Scientist: The target is a bacterial glutamate racemase, the enzyme that supplies D-glutamate for the cell wall. The binder is a nanobody, and both chains are numbered sequentially.

Target sequence: MENKPFHTLKVGVFDSGLGGLTVLSELTKVSSGVKFFYLGDTARVPYGIRSDETIIKYSLECTRFLLKFEIDILVIACNTASAKATEVLKKEFPFLKIFEVITPAVEVVSSVAKRSVGIIGTPATVKSNIYLTRLKALNPSLEVFQKPTPLLVPLVEEGITDGKVAFEVLKYYLWEWKEKIDTLLLGCTHYPLLENSIKKLFPHWGIVNSAKPLAQKLKPLLNFGGKNEIRLYFTDKTAFLEDMVKRVSLKGEVKGVEIGNLL

Starting nanobody: EVQLVESGGGLVQAGGSLRLSCAASGSISSDDAVGWYRQAPGKQRVVVASIISGDTTRYSNSVKGRFTISRDNAKNTVYLQMNSLKPEDTAVYYCWLFRGGLRFYWGQGTQVTVSS

A model of the two together, with the target as the first chain:
């Protein structure tokens, strides 16, 4: 084959684990005719307990893996990598368009919240104050509440996203905010899978997930017409990997799933 | 704020060629992504050509081999050379620019009509 035509747009997405599939899902929903390459670094999760230097090293390695596919766009789905590695990645790969999930989510919250926002996330995300600090910088009058919600990750990975158990865990965390907030920010890539249950319990809240804001901002770049193609890569096989892949709604043809020592 | 103005559209017979131009009111840097949409009657806008990173061009399958996108940053202009035009290429063509900070700009469009 001597003809190497310029092909469809290629988007690489990396996450520390399985949760980034929710970001991939939202990207595919606003896209047509795009090739997606997803890497979940499941062998080295969690990133949130590592030093900044280690998070940056891992993020560089994930990006170099995805660059083998000649991606045009990199999406950093991982909140920890978004916070710690984005500027280093932009400096190291100036030819690559690099996007992260935090900034667009903050912008949507600052525009839709009326008076008050609750932020839920992993303990590491809440302790970092990344969302609190950025929201206050954009809207100092906004009342901001934060709460670590660590049970929600395993709840989602076990597939318990609706029904009595999910509702009781959600009430355990969120009931005290029933009359205190008008907007909830889902500060973890797993939490969009709980969004419908949260809406059933608190129908008057606005909900901003960590995935949809970025996808909506990128939508103008992603509509080429035709079917998306999707390839999934994971650095280790984990107990919930296959179930999590089935639970997210990916718009397009999944062309392959590769698991192993890819880095 | 960047304003974009497209020109070069018109009526052409199938098999013919047109060259679209897109003038930007401000500078276009090498870090900006640029491209062209089209919107056919009753259809959604679709990207037909783009330069997202570096000098690498991307095309939809419906136009590859027939259309060529280029840019002249010194003139703040983006071009779309359209060859071997087909009736299916009839649409309003929009130039777009995507800049850091998730800022997206597009123009008013120029009509391309390809008669059979």

Where does it sit?

Colleague: On a largely hydrophobic patch of the target, formed by strand residues Ile73, Lys97 and Phe99, helix residues such as Pro104, Lys217 and Leu221, and loops bearing Leu9, Asp72 and Phe224. The nanobody uses its CDRs and part of its framework. All structures here are computed, and every effect on binding is a prediction from how a model rates the interface, not a measurement.

Scientist: What does Asp55Gly do in the nanobody's CDR2?

Colleague: It is strongly disfavored by the calculation, and the variant has no reliable placement on the target. Asp55 makes no steady contact there, so contacts don't explain the result. Glycine may make the loop too flexible.

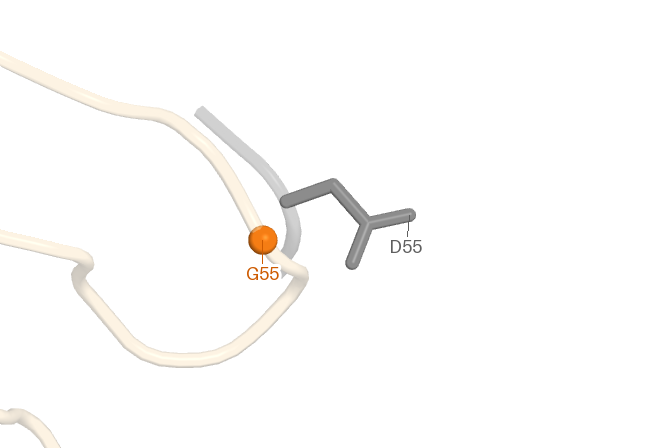
Asp55Gly laid onto the earlier pose, with the old side chain gray, the new one orange and no target residue (blue in these close-ups) near enough to draw. In every panel, a dashed line is a polar contact in that particular model; the description keeps to bonds found in a majority of the models.

Scientist: And Ala33Ser, in CDR1?

Colleague: The prediction is essentially unchanged. Either side chain only grazes the target's Lys97, and framework Tyr37 loses its hold on the target's Pro220 at no evident cost. The starting design remains the running best.

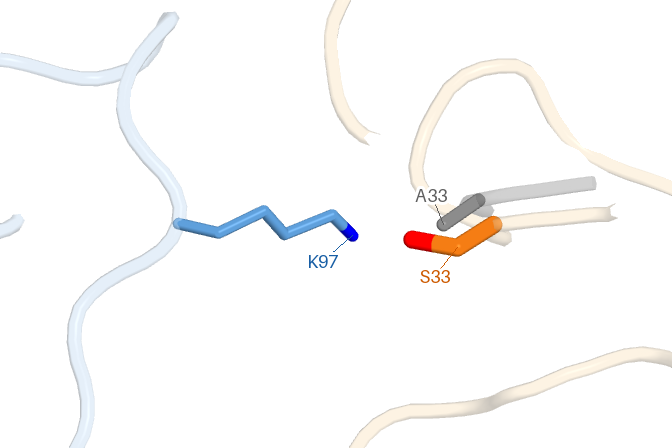
Ala33Ser beside the target's Lys97.

Scientist: What about Gly54Arg, in CDR2?

Colleague: That is a predicted gain. Glycine hardly reaches the target's Phe95, whereas arginine rests against it. A long, positively charged side chain suits an aromatic ring, which may account for the benefit. This variant becomes the running best.

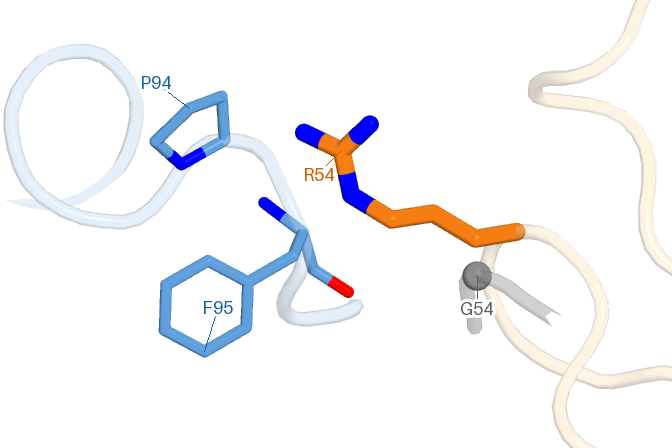
Gly54Arg with the target's Pro94 and Phe95.

Scientist: How does Phe98Trp fare in CDR3?

Colleague: It brings a large predicted loss, with no dependable pose. Phe98 nestles against the target's Phe99 and Leu221. Tryptophan is also aromatic, but its double ring is probably too big for that space. Phe98 stays.

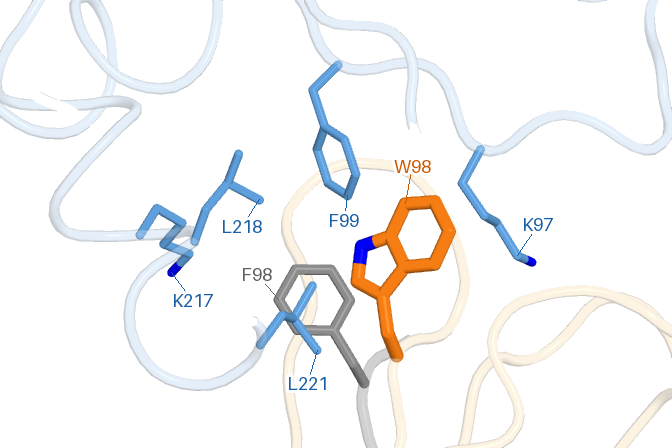
Phe98Trp among the target's Lys97, Phe99, Lys217, Leu218 and Leu221.

Scientist: What happens with Ile52Tyr, in CDR2?

Colleague: The calculation disfavors it heavily and cannot place the nanobody with confidence. Ile52 sits against the target's Leu9, Ile73 and Lys97, whose long carbon stem can act as a hydrophobic surface. A long ring tipped with a hydroxyl presumably fits poorly there.

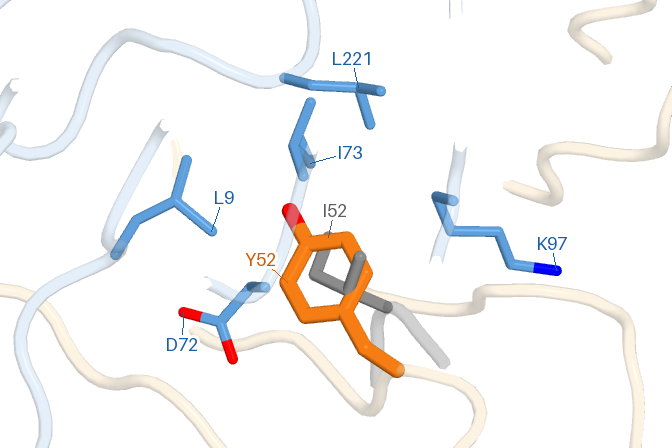
Ile52Tyr among the target's Leu9, Asp72, Ile73, Lys97 and Leu221.

Scientist: And Ile52Thr at the same position?

Colleague: Another large predicted loss, again without a trustworthy pose. Threonine branches like isoleucine but is shorter and polar, so it likely leaves the target's Leu9 and Ile73 poorly covered. The running best keeps Ile52.

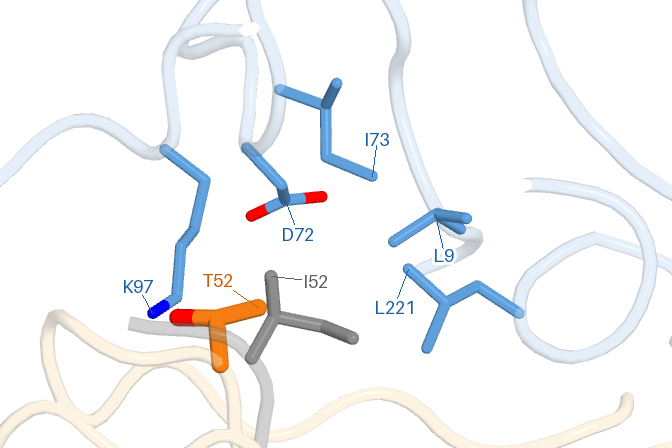
Ile52Thr laid onto the earlier pose, near the target's Leu9, Asp72, Ile73, Lys97 and Leu221.

Scientist: What does Arg58Asn do, further along CDR2?

Colleague: It is strongly favored by the calculation. Arg58 lies against the target's His7 and Leu9 and forms a salt bridge with Asp72. Asparagine gives up His7 and the salt bridge, keeps Leu9 and meets Phe224. Perhaps the compact side chain lets the surfaces settle together, and an exposed salt bridge is often worth little. The running best is now Gly54Arg/Arg58Asn.

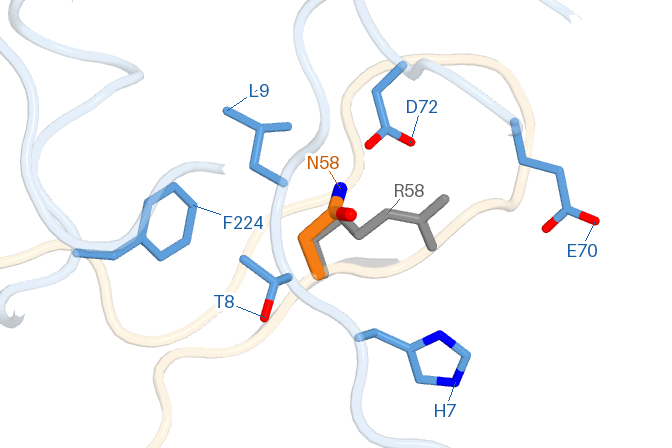
Arg58Asn with the target's His7, Leu9, Asp72 and Phe224.

Scientist: What about Leu102Phe, in CDR3?

Colleague: The result is a large predicted gain. Leucine touches the target's Phe99, Pro104 and Lys217. Phenylalanine keeps all of those and extends to Thr103 and Leu214, so its broad ring appears to fill this hydrophobic pocket more completely. The mutation joins Gly54Arg/Arg58Asn in the running best.

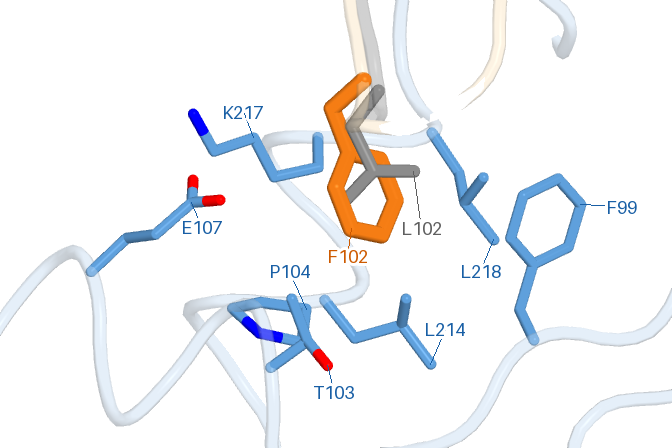
Leu102Phe among the target's Phe99, Thr103, Pro104, Leu214 and Lys217.

Scientist: What if that position then becomes acidic, with Phe102Asp?

Colleague: That is sharply disfavored by the calculation. The ring's contacts give way to a backbone hydrogen bond with the target's Lys217. The nanobody's Val47 gains contact with Leu221, but its Tyr37, Thr56 and Tyr59 lose hydrogen bonds to the target's Pro220, Asp72 and His7. A small charged group seems unable to replace the hydrophobic filling, even beside a lysine.

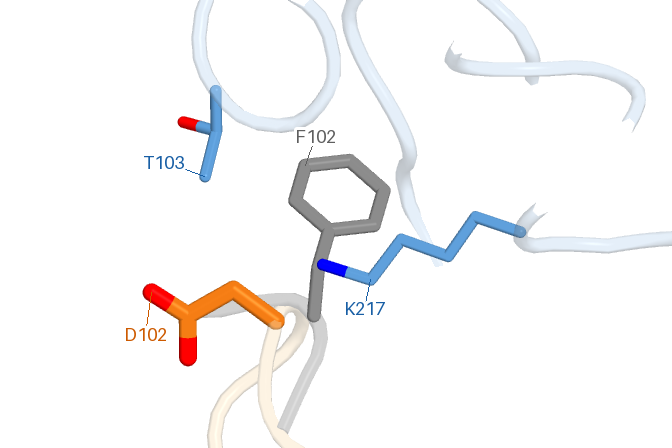
Phe102Asp with the target's Thr103 and Lys217, the old binder laid onto the new pose.

Scientist: Back in CDR2, how does Ile52Leu compare with the running best?

Colleague: It comes out as a predicted loss. Ile52 in this design touches the target's Leu9, Ile73, Lys97 and Leu221. Leucine retains only Leu9 and Ile73, and the nanobody's Thr56 loses its hydrogen bond to Asp72. The two side chains match in size and greasiness, so shape probably matters. Ile52 stays.

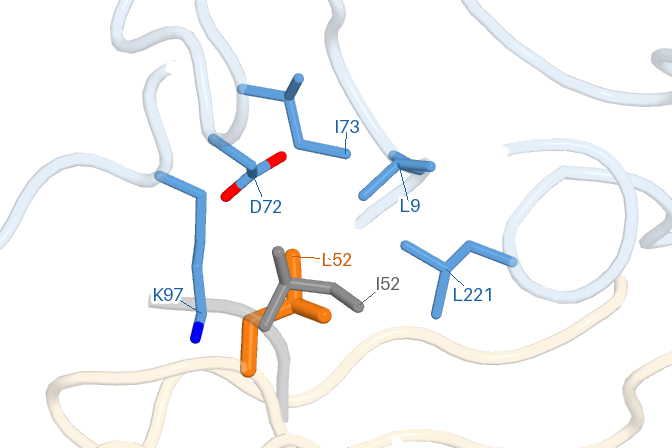
Ile52Leu among the target's Leu9, Asp72, Ile73, Lys97 and Leu221.

Scientist: And Phe102Arg, in CDR3?

Colleague: A steep predicted loss follows. Arginine merely brushes the target's Lys217, abandoning Phe99, Thr103, Pro104 and Leu214, and the nanobody's Thr56 again lets go of Asp72. Despite its length, arginine likely keeps its charged tip out of a hydrophobic pocket edged by a lysine.

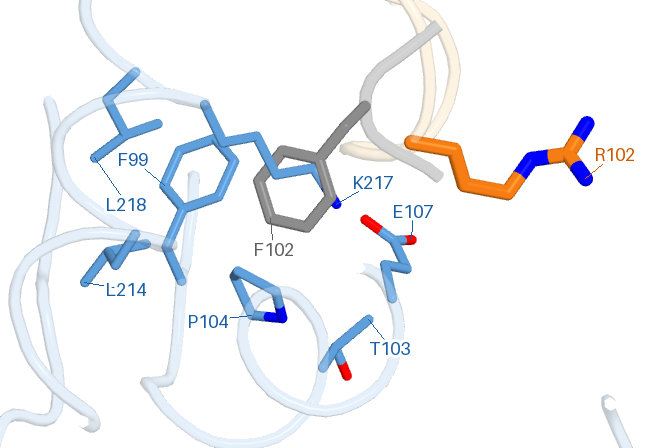
Phe102Arg near the target's Phe99, Pro104, Glu107, Leu214 and Lys217.

Scientist: What does an uncharged residue do there, as in Phe102Ser?

Colleague: The calculation strongly disfavors that too. Serine leaves the pocket and only skims the target's Lys217. The nanobody's Phe104 and Trp106 pick up contacts with Leu221 and Pro220, while its Tyr37 loses the hydrogen bond to Pro220. So the problem at this position seems to be missing hydrophobic bulk, with or without a charge. Phe102 stays.

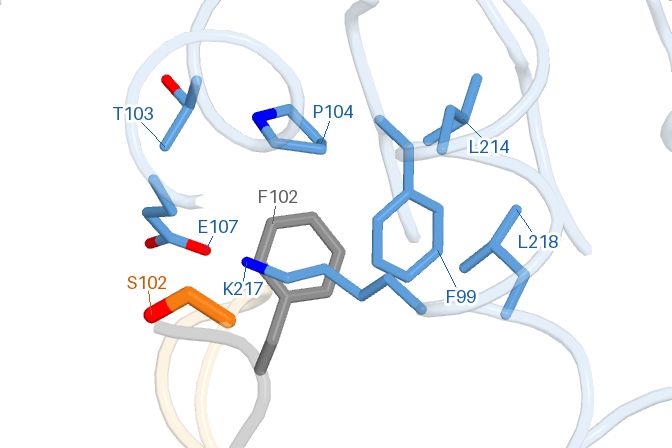
Phe102Ser near the target's Phe99, Thr103, Pro104, Leu214 and Lys217.

Scientist: How about Ser53Trp, in CDR2?

Colleague: It gives a large predicted loss. Ser53 hydrogen-bonds to the target's backbone at Asp72 and Phe95. Tryptophan trades those bonds for contact with Ile73 and Lys97, and the bond from the nanobody's Thr56 to Asp72 also disappears. The added bulk may keep the loop from approaching closely.

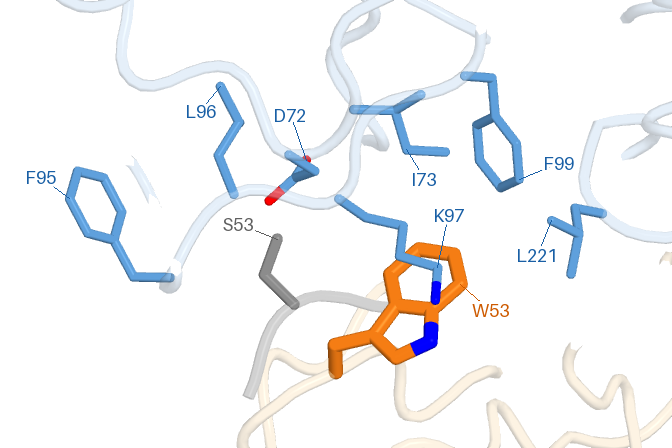
Ser53Trp among the target's Asp72, Ile73, Phe95 and Lys97.

Scientist: What comes of Trp96Leu, in CDR3?

Colleague: It is disfavored by the calculation. Trp96 leans on the target's Leu221, which the smaller leucine scarcely reaches. The nanobody's Phe104 gains contact with Leu221, but its Thr56 loses the bond to Asp72. The large ring seems needed to span this gap, and Trp96 stays.

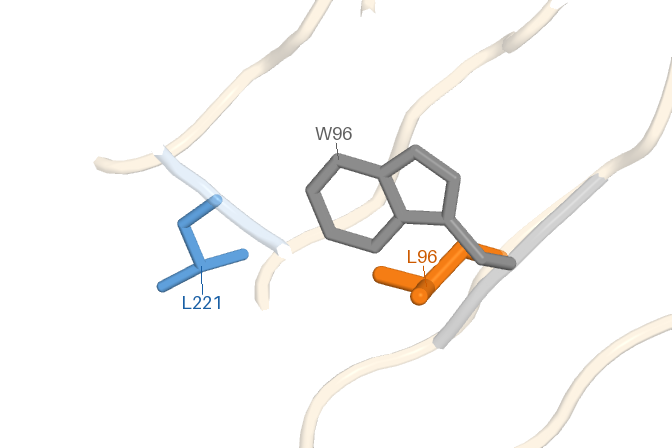
Trp96Leu beside the target's Leu221.

Scientist: And Ser53Tyr, in CDR2?

Colleague: That is a predicted loss, though a milder one than with tryptophan. Tyrosine lies against the target's Asp72, Phe95 and Leu96 without reproducing serine's hydrogen bonds to the backbone. The nanobody's Phe104 gains Leu221, and its Thr56 loses Asp72. Both aromatic variants suggest that a small, well-placed hydroxyl is worth more here than extra surface.

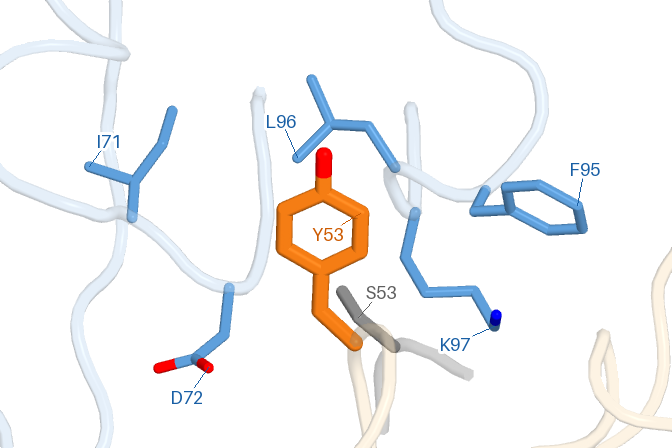
Ser53Tyr among the target's Asp72, Phe95, Leu96 and Lys97.

Scientist: Which design is best overall?

Colleague: Gly54Arg/Arg58Asn/Leu102Phe, a large predicted gain over the start, with a confidently modelled interface. Arg54 is not among its steady contacts, so the Phe95 explanation for that mutation remains tentative.

Final nanobody: EVQLVESGGGLVQAGGSLRLSCAASGSISSDDAVGWYRQAPGKQRVVVASIISRDTTNYSNSVKGRFTISRDNAKNTVYLQMNSLKPEDTAVYYCWLFRGGFRFYWGQGTQVTVSS

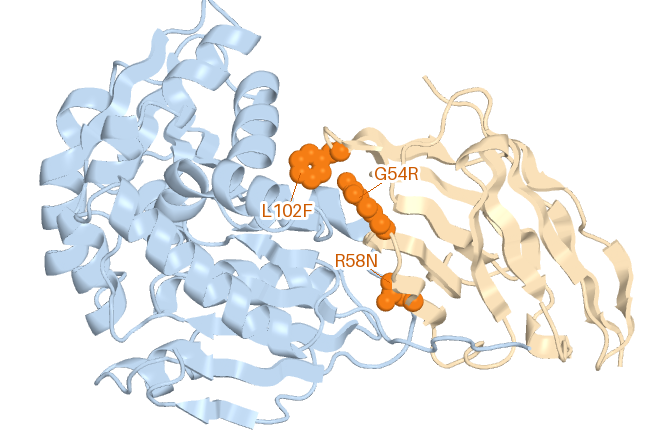
The whole final complex, with the target pale blue, the nanobody pale orange and the side chains that differ from the start as orange spheres.

Scientist: So what does this target want from a binder?

Colleague: The predictions favor hydrophobic side chains fitted to each part of the site. Phenylalanine at nanobody position 102 fills the pocket formed by the target's Phe99, Thr103, Pro104, Leu214 and Lys217. Phe98 and Trp96 cover the target's Leu221, and Ile52 fits against its Leu9, Ile73 and Lys97.

Around that core, they favor compact polar residues on the nanobody: Ser53 bonding to the target's backbone, and Asn58 beside its Leu9 and Phe224. The modelled interface also includes hydrogen bonds from the nanobody's Thr56 to Asp72, and from its framework residues Tyr37, Arg45 and Val47 to Pro220 and Asn223.

On the nanobody, the calculation argues against charged or small polar residues at 102, aromatic bulk at 53, a larger ring at 98, leucine at 96, glycine at 55, and tyrosine, threonine or even leucine in place of Ile52.